Biochemist: The site's most distinctive residue is a methionine that lies where the antibody's heavy and light chains meet. The target is a PqqD family protein from Alicyclobacillus ferrooxydans, and the binder is an Fv.

Target: MSCVYRWGAQVESVSVDEEWLVMDPENMSMTKLEDVAAFIWSRLQMPCTIDALVSRVVVEFDVSRAQAESDVVQFLNELQVMGLVERND

Starting Fv: VH: QVQLVQSGGEVKKPGASVKVSCKASGYNTKYGFISWVRQAPGQGLEWMGWIEIGFGKTKYAQKVQGRVSMTIDTHTSTANMELRSLRSDDTAVYYCAKLTVLYDSSGSYDDEVVWGQGTTVTVSS VL: DVVMTQSPLSLPVTLGQPASISCRSSQSALDKMGETNLSWFQQRPGQSPRRLIYKVSNRDSGVPDRFSGSGSGTDFTLKISRVEAEDVGVYYCMQLYKGTWTFGGGTKVEIK

This is the structural model for those sequences.
């Protein structure tokens, strides 16, 4: 069974043009996401596996699968540390 | 540079309502928080609540919960704080403050707070 | 819930001498990363507040280096290494925790 990732339950985020803003009301801060990060973030509105995200990044950005996997894993780790995504086994 | 200009002072009777406005000018942003803080004569600072500019999410201090409403008109870049059922102990200078803490994926961030000039509200019979 | 207690309430200081202001939180408000969002504000007579320090020890833009913040857990300190005439005013600590602002009671700094 593959782990799925999605936005945390309390996350509020809005898209403006091709960028995303992620609100953190507990710290009264905002995070701006662009390019690949914005794309991955937009997909996390629904539960996604790492493999599904990697496949979409490869197609959308015409990059190697190795590079896409590295970027996706690193970004998900950062989001998880910040409490912005949930991981479910 | 952002500047916050507040509406003029007001004198109200107990039981009335007051609406204080806070207009942002200069470098504007679609994001940030407008926090409201008051200061009774000779007293310290008391937080009342905030509103988030982009989403309109609010959080109110428990002491004023139920009597306060905070809104923002993004078209005019104006935040409003309404305090209802006024009492004499609501006499204070009311400040707005804009907090902008923005991180981006490049590792850059801004952390800025700017204050309005204050609005004196006097509640007397 | 959180109470911020400042001491002293009044601090008369001779020009050129150091000043130290204490702020104590009634409970530790560390996030899971071990960080506290504690700020220090200065309010000069007749003026709006101005932030001096954020996240315990970071000086805000344009704040002279004679101002420094320190502390951890529940105990925090603002220091002015050499007080100048323009430093007269009331100083407030403020903790941001779970979206809530909690101010200390203030410390009035005067030149004697």
């Amino acid at each position: 069974m593959s782990c799925v990732y999605r936005w945390g339950a309390q996350v509020e985020s809005v898209s403006v043009d091709e960028e995303w803003l992620v609100m953190d009301p507990e710290n009264m801060s905002m995070t701006k996401l662009e390019d690949v990060a914005a794309f991955i973030w937009s997909r996390l509105q629904m539960p996604c596996t790492i493999d599904a995200l990697v496949s979409r990044v490869v197609v959308e950005f015409d990059v190697s699968r190795a590079q896409a996997e590295s970027d996706v894993v690193q970004f998900l780790n950062e989001l998880q540390v910040m409490g912005l995504v949930e991981r479910n086994d | 540079q952002v500047q916050l200009v507040q509406s003029g002072g007001e004198v109200k009777k107990p039981g009335a309502s007051v609406k204080v406005s806070c207009k942002a000018s200069g470098y504007n942003t679609k994001y940030g928080f407008i926090s409201w803080v008051r200061q009774a004569p000779g007293q310290g600072l008391e937080w009342m609540g905030w509103i988030e500019i982009g989403f309109g999410k609010t959080k109110y201090a428990q002491k004023v919960q139920g009597r306060v409403s905070m809104t923002i008109d993004t078209h005019t870049s104006t935040a409003n704080m309404e305090l209802r059922s006024l009492r004499s102990d609501d006499t204070a200078v009311y400040y707005c403050a804009k907090l902008t803490v923005l991180y981006d994926s490049s590792g850059s961030y801004d952390d800025e707070v700017v204050w309005g000039q204050g609005t004196t509200v006097t509640v007397s019979s | 819930d959180v109470v911020m207690t400042q001491s002293p309430l009044s601090l008369p200081v001779t020009l050129g001498q150091p000043a130290s202001i204490s702020c104590r939180s009634s409970q530790s408000a560390l996030d899971k990363m071990g960080e506290t969002n504690l700020s220090w504000f200065q309010q000069r007579p007749g003026q709006s507040p101005r932030r001096l320090i954020y996240k315990v020890s970071n000086r805000d833009s344009g704040v002279p280096d004679r101002f420094s913040g320190s502390g951890s857990g529940t105990d925090f300190t603002l220091k002015i290494s050499r007080v100048e005439a323009e430093d007269v005013g009331v100083y407030y600590c403020m903790q941001l925790y779970k979206g809530t602002w909690t101010f200390g009671g203030g410390t009035k700094v005067e030149i004697k």

Structural biologist: That is Met28, which shares a strand face with Leu21, Met23 and Met30. All structures and binding changes here are computed, with no measurement to confirm them. Antibody residues carry H: or L: and are numbered sequentially along each chain; unprefixed residues are the target's.

Biochemist: With the starting Fv as the template, what do H:F55Y and H:K57Q do?

Structural biologist: Predicted binding is essentially unchanged, so the template stays. In CDR-H2, H:Tyr55 gives up Met23 but hydrogen-bonds to the Ser13 backbone, while H:Gln57 loses the lysine's salt bridge to Glu12. Gain and loss may cancel. The acidic H:Glu52 also ends up near Glu12.

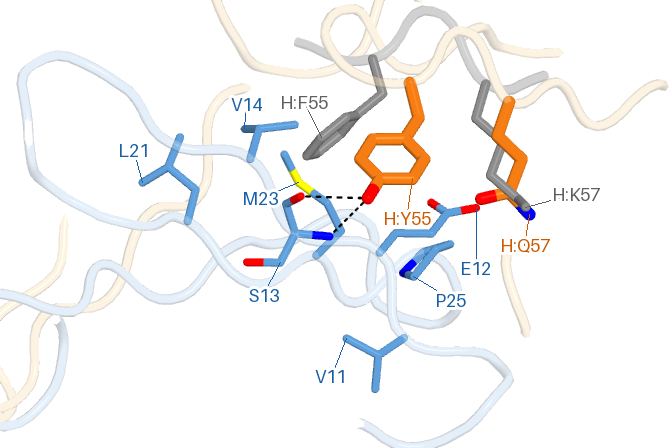
H:F55Y and H:K57Q near Glu12, Ser13 and Met23, with old side chains gray, new ones orange and target residues blue. In every panel, a dashed line is a polar contact in that particular model; the text follows the consensus of the predictions, so the two can differ.

Biochemist: And L:L96S with L:G99K, in CDR-L3?

Structural biologist: The modelled interface deteriorates sharply, with no reliable placement of the antibody. In the template, L:Leu96 lies against Asn27 and Met28, and L:Gly99 forms a backbone hydrogen bond with Glu26. Serine offers less hydrophobic surface, and lysine may crowd this loop.

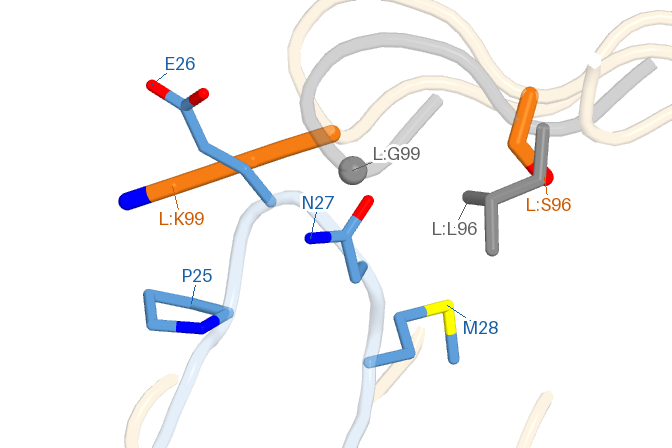
L:L96S and L:G99K laid onto the template's pose, beside Glu26, Asn27 and Met28.

Biochemist: What about H:K30M and H:F55I?

Structural biologist: Predicted binding stays about level, and neither is kept. H:Lys30 only grazes Val16, so little is lost when methionine makes no lasting contact. H:Ile55 keeps Glu12 but loses Val14 and Met23, at surprisingly little cost. Again H:Glu52 sits close to Glu12.

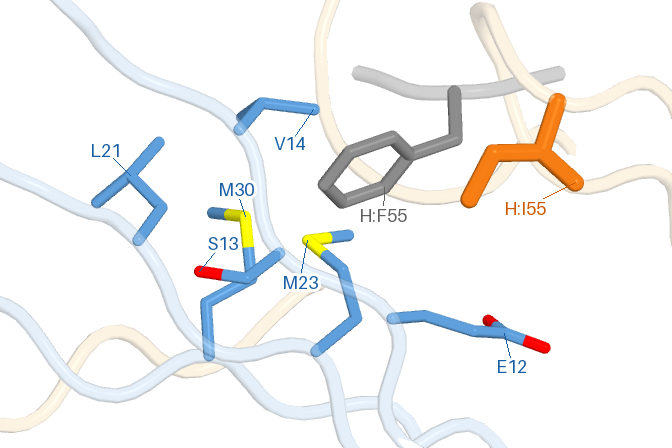
H:F55I beside Glu12, Val14 and Met23.

Biochemist: How do H:Y103K and H:S106G fare in CDR-H3?

Structural biologist: They leave predicted binding much the same and are set aside. H:Lys103 loses the tyrosine's contacts with Ser29 and Thr31 but retains the backbone hydrogen bonds to Met30 and Lys32, which may matter more. Position H:106 stays clear of the target, while H:Asp104 approaches the like-charged Glu34.

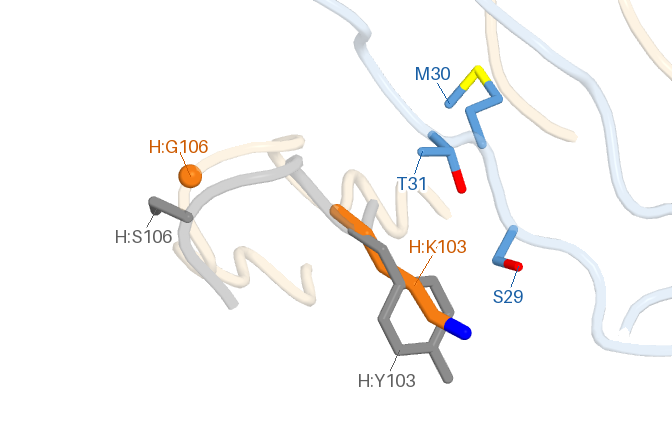
H:Y103K and H:S106G, with Ser29, Met30 and Thr31.

Biochemist: What happens with H:E52N and H:L99Q?

Structural biologist: Predicted binding is improved, and this mutant becomes the template. H:Asn52 touches Met23 as the glutamate did, H:Gln99 only brushes Met28 where leucine rested against it, and H:Phe55 takes over Met30 from H:Tyr31. Removing a negative charge near Glu12 and the hydrophobic methionines plausibly helps, but neither replacement is isolated.

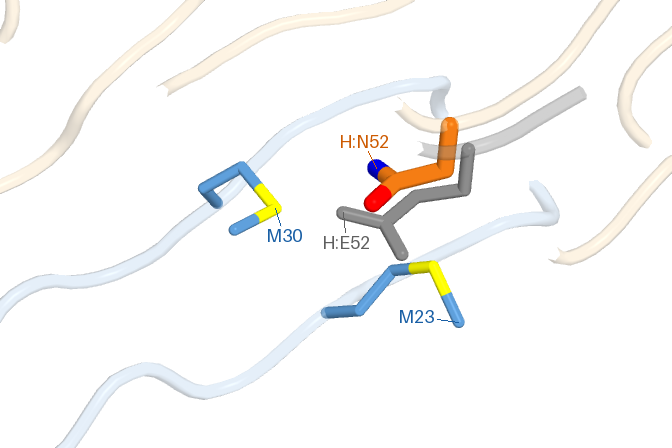
H:E52N beside Met23 and Met30.

Biochemist: How about H:F33Y, H:D104N and L:G99D?

Structural biologist: This is expected to be a weaker binder. In CDR-H1, H:Phe33 spans Met23, Met28, Ser29 and Met30; tyrosine retains only Met28, perhaps because its hydroxyl suits that greasy patch poorly. L:Asp99 loses the backbone bond to Glu26, and H:104 remains marginal.

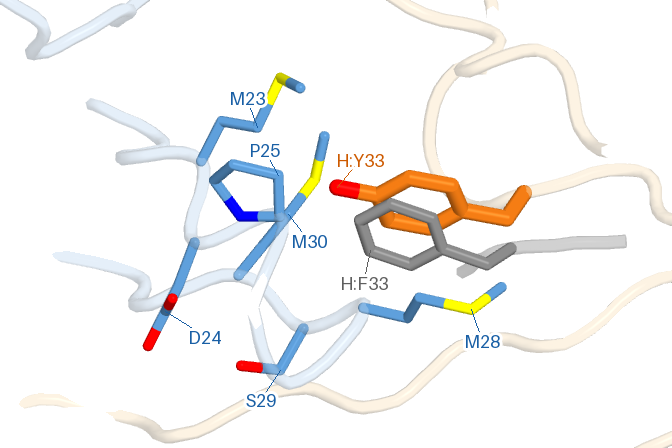
H:F33Y among Met23, Met28, Ser29 and Met30.

Biochemist: And L:L96F with L:G99L?

Structural biologist: The pair is predicted to impair binding severely. L:Phe96 still meets Asn27 and Met28, but L:Leu99 touches Asn27 instead of bonding to Glu26. H:Phe33 loses Met23 and Ser29, and H:Trp50 loses Pro25, suggesting that the added bulk disturbs the heavy chain's seating too.

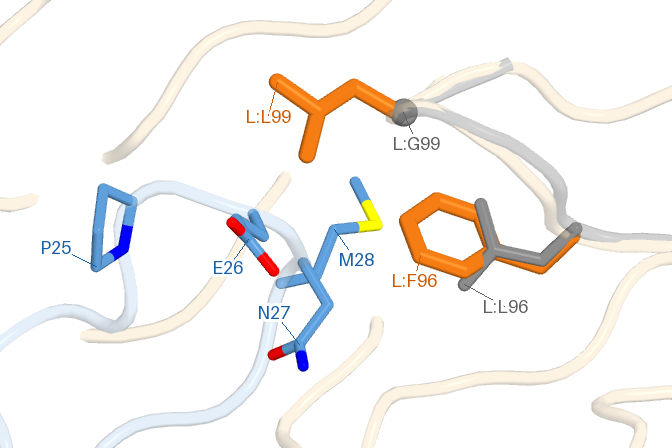
L:L96F and L:G99L near Glu26, Asn27 and Met28, with the template laid onto the mutant's pose.

Biochemist: What of H:F55I together with H:Y103H?

Structural biologist: Predicted binding hardly moves, so the template stands. H:Ile55 preserves the phenylalanine's contacts except Met30. H:His103 drops Ser29 and Thr31 but holds the backbone bonds. Both positions appear to have some latitude.

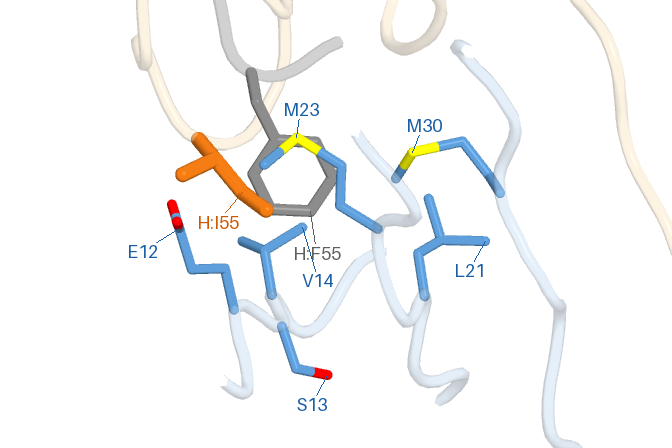
H:F55I beside Val14, Met23 and Met30.

Biochemist: What comes of H:Y31F and H:Y103M?

Structural biologist: Predicted binding is reduced. H:Phe31 touches Leu21 just as tyrosine does, and H:Met103 keeps the backbone bonds while losing Ser29 and Thr31. Lysine and histidine do the same without penalty, so the contacts don't explain this decline.

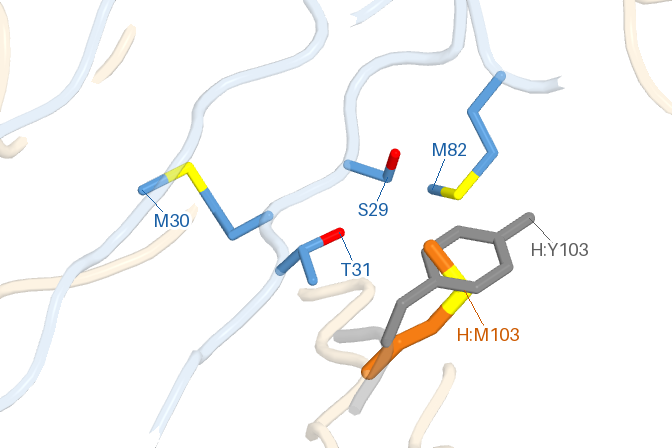
H:Y103M with Ser29, Thr31 and Met82.

Biochemist: And H:F33L with H:F55M?

Structural biologist: That mutant is expected to be a much weaker binder. H:Leu33 reaches only Met28, H:Met55 loses Met30, and H:Lys57 leaves Met23. Since isoleucine at H:55 loses Met30 harmlessly, I suspect the missing ring at H:33.

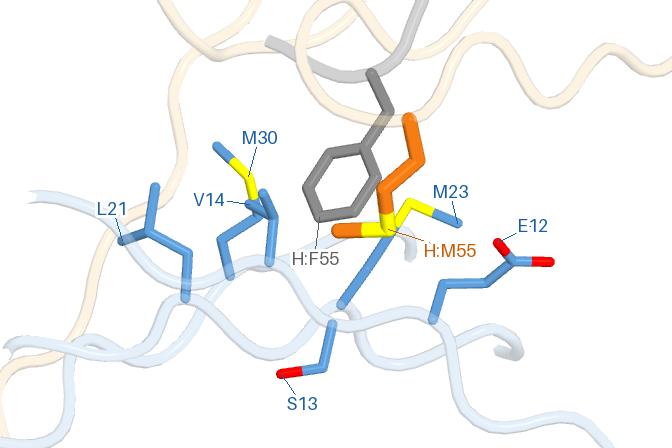
H:F55M near Val14, Met23 and Met30.

Biochemist: What do H:L102P, H:Y103F and L:L96Y give?

Structural biologist: The modelled interface deteriorates greatly, and no dependable complex emerges. Proline replaces a leucine that contacts Met30 and could distort the CDR-H3 backbone where it pairs with the target's strand. Tyrosine at L:96 adds bulk beside Met28. Their separate effects are unknown.

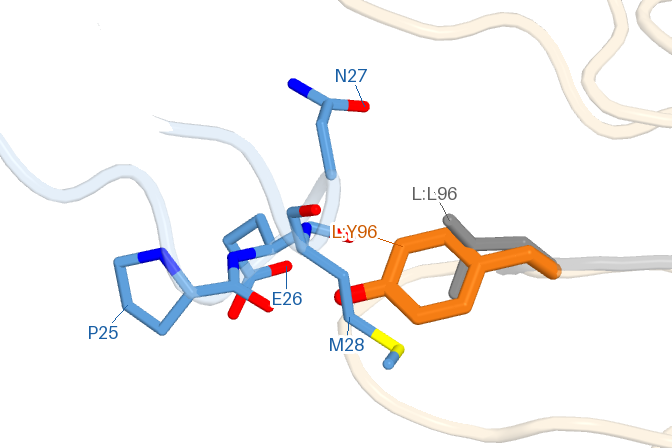
L:L96Y laid onto the template's pose, beside Asn27 and Met28.

Biochemist: How does L:L96W with L:G99S compare?

Structural biologist: Predicted binding is greatly reduced. Tryptophan retains Asn27 and Met28, while L:Ser99 exchanges the backbone bond to Glu26 for a hydrogen bond to the Pro25 backbone. Touching the same residues is apparently insufficient; the loop's exact fit may matter.

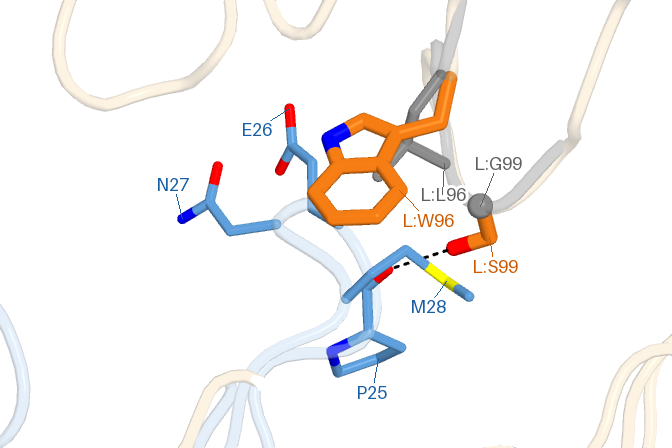
L:L96W and L:G99S near Pro25, Glu26 and Met28, with the template laid onto the mutant's pose.

Biochemist: What about H:F33G and H:L102F?

Structural biologist: Together they are predicted to impair binding. H:Gly33 has no side chain to meet the methionines and loses hold of the target. H:Phe102 keeps Met30 and adds Lys32, which seems too little to compensate.

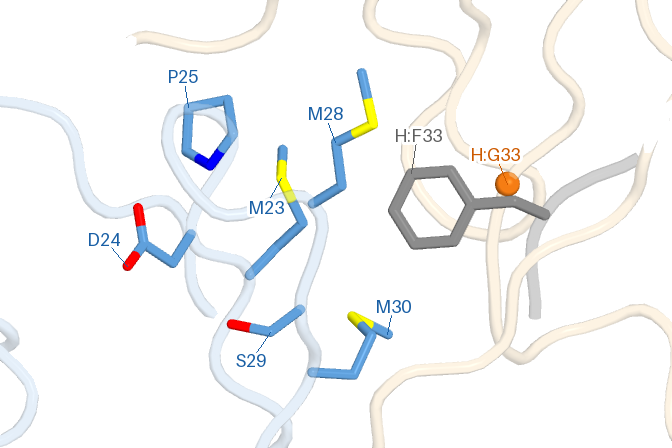
H:F33G with Met23, Met28 and Met30.

Biochemist: And H:F33I with H:N52K?

Structural biologist: Predicted binding falls steeply, and the antibody finds no convincing position. Both original residues touch Met23. Branched isoleucine probably cannot mimic a flat ring, and lysine would bring a charge to a hydrophobic spot.

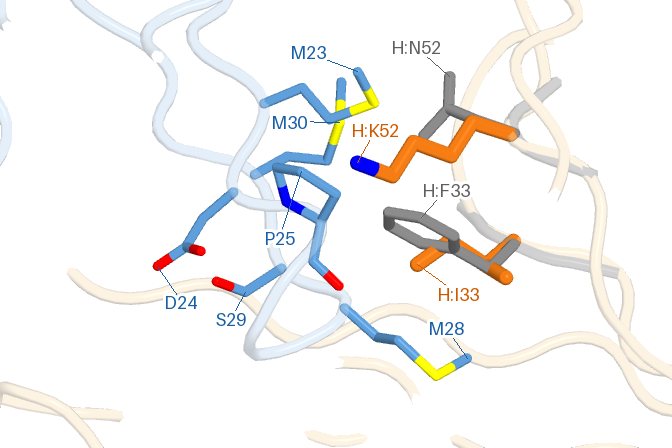
H:F33I and H:N52K laid onto the template's pose, near Met23, Met28 and Met30.

Biochemist: What happens with H:F33L and H:Y103R?

Structural biologist: A far weaker binder is expected, again without a trustworthy pose. Lysine is tolerated at H:103, so positive charge alone is an unlikely cause. Losing H:Phe33's contacts seems likelier, though arginine may contribute.

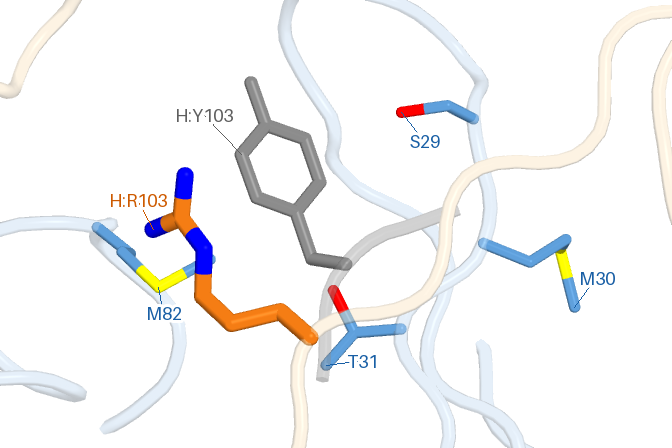
H:Y103R with Ser29, Thr31 and Met82.

Biochemist: And H:F33I with L:L96Y?

Structural biologist: The modelled interface deteriorates drastically, leaving the docking uncertain. Both original side chains lie against Met28, so this probably reshapes its pocket from the heavy and light sides at once.

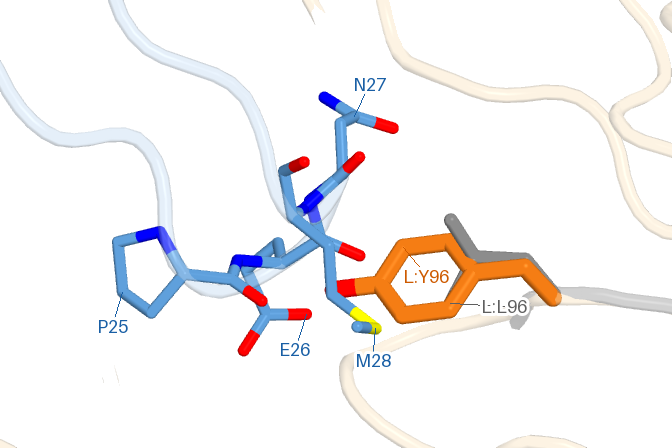
L:L96Y laid onto the template's pose, near Glu26, Asn27 and Met28.

Biochemist: How do H:G54F and H:D104P fare?

Structural biologist: The modelled interface improves, making this the template. H:Gly54 has no lasting contact, whereas phenylalanine covers hydrophobic Val14, Val16 and Leu21; H:Tyr31 also regains Met30. H:Pro104 merely skims Lys32, but removes an acid from the vicinity of Glu34. The new hydrophobic cover is the likelier cause, although both may help.

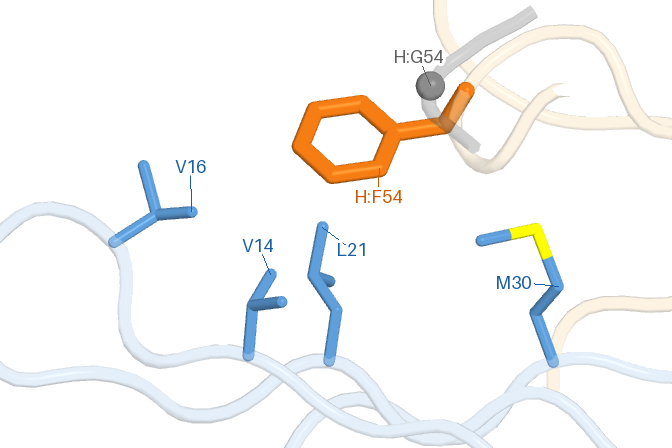
H:G54F beside Val14, Val16 and Leu21.

Biochemist: What about H:L102F, H:S108D and L:M33N?

Structural biologist: This is expected to be a stronger binder, and all three are carried forward. H:Phe102 extends from Met30 to Lys32, and H:Ser105 gains hydrogen bonds to the Lys32 backbone and to Glu34. H:Asp108 stays off the target, and L:Asn33 in CDR-L1 largely releases Val81. Closer CDR-H3 pairing may explain the gain, but no single replacement can take the credit.

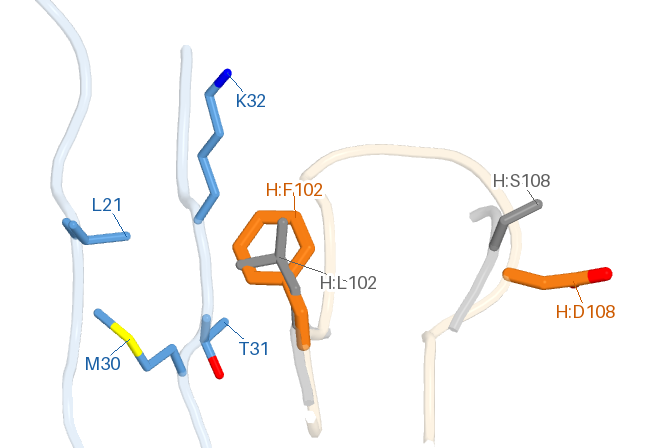
H:L102F and H:S108D, with Met30, Thr31 and Lys32.

Biochemist: Which design comes out best overall?

Structural biologist: That one, combining H:E52N, H:G54F, H:L99Q, H:L102F, H:D104P, H:S108D and L:M33N. Its predicted binding is greatly improved over the start, and its interface is modelled with confidence.

Final Fv: VH: QVQLVQSGGEVKKPGASVKVSCKASGYNTKYGFISWVRQAPGQGLEWMGWINIFFGKTKYAQKVQGRVSMTIDTHTSTANMELRSLRSDDTAVYYCAKQTVFYPSSGDYDDEVVWGQGTTVTVSS VL: DVVMTQSPLSLPVTLGQPASISCRSSQSALDKNGETNLSWFQQRPGQSPRRLIYKVSNRDSGVPDRFSGSGSGTDFTLKISRVEAEDVGVYYCMQLYKGTWTFGGGTKVEIK

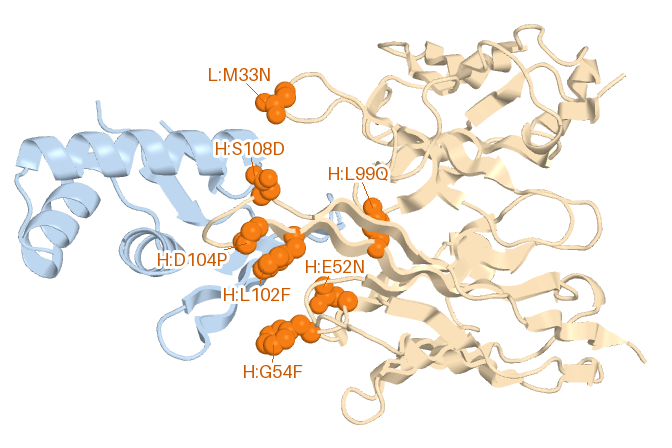
The final complex, target pale blue and binder pale orange, with side chains that differ from the start as orange spheres.

Biochemist: So what does this target want from a binder?

Structural biologist: The predictions favor hydrophobic cover for its strand face. Met28 is enclosed by H:Phe33, H:Trp50, L:Leu96 and L:Trp101. Phenylalanine at H:54 suits Val14 and Leu21, and at H:102 it suits Met30 and Lys32. H:55 accepts phenylalanine, tyrosine or isoleucine, while neutral asparagine appears preferable to glutamate at H:52.

They also favor backbone pairing: H:Val101, H:Tyr103 and H:Ser105 along Met30 and Lys32, and L:Gly99 with Glu26. The side chain at H:103 has some freedom.

Avoid replacing H:Phe33, L:Leu96 or L:Gly99, since every mutant that does so has reduced predicted binding, though always alongside other replacements. Be wary, too, of proline at H:102 and of acidic side chains close to Glu12 or Glu34.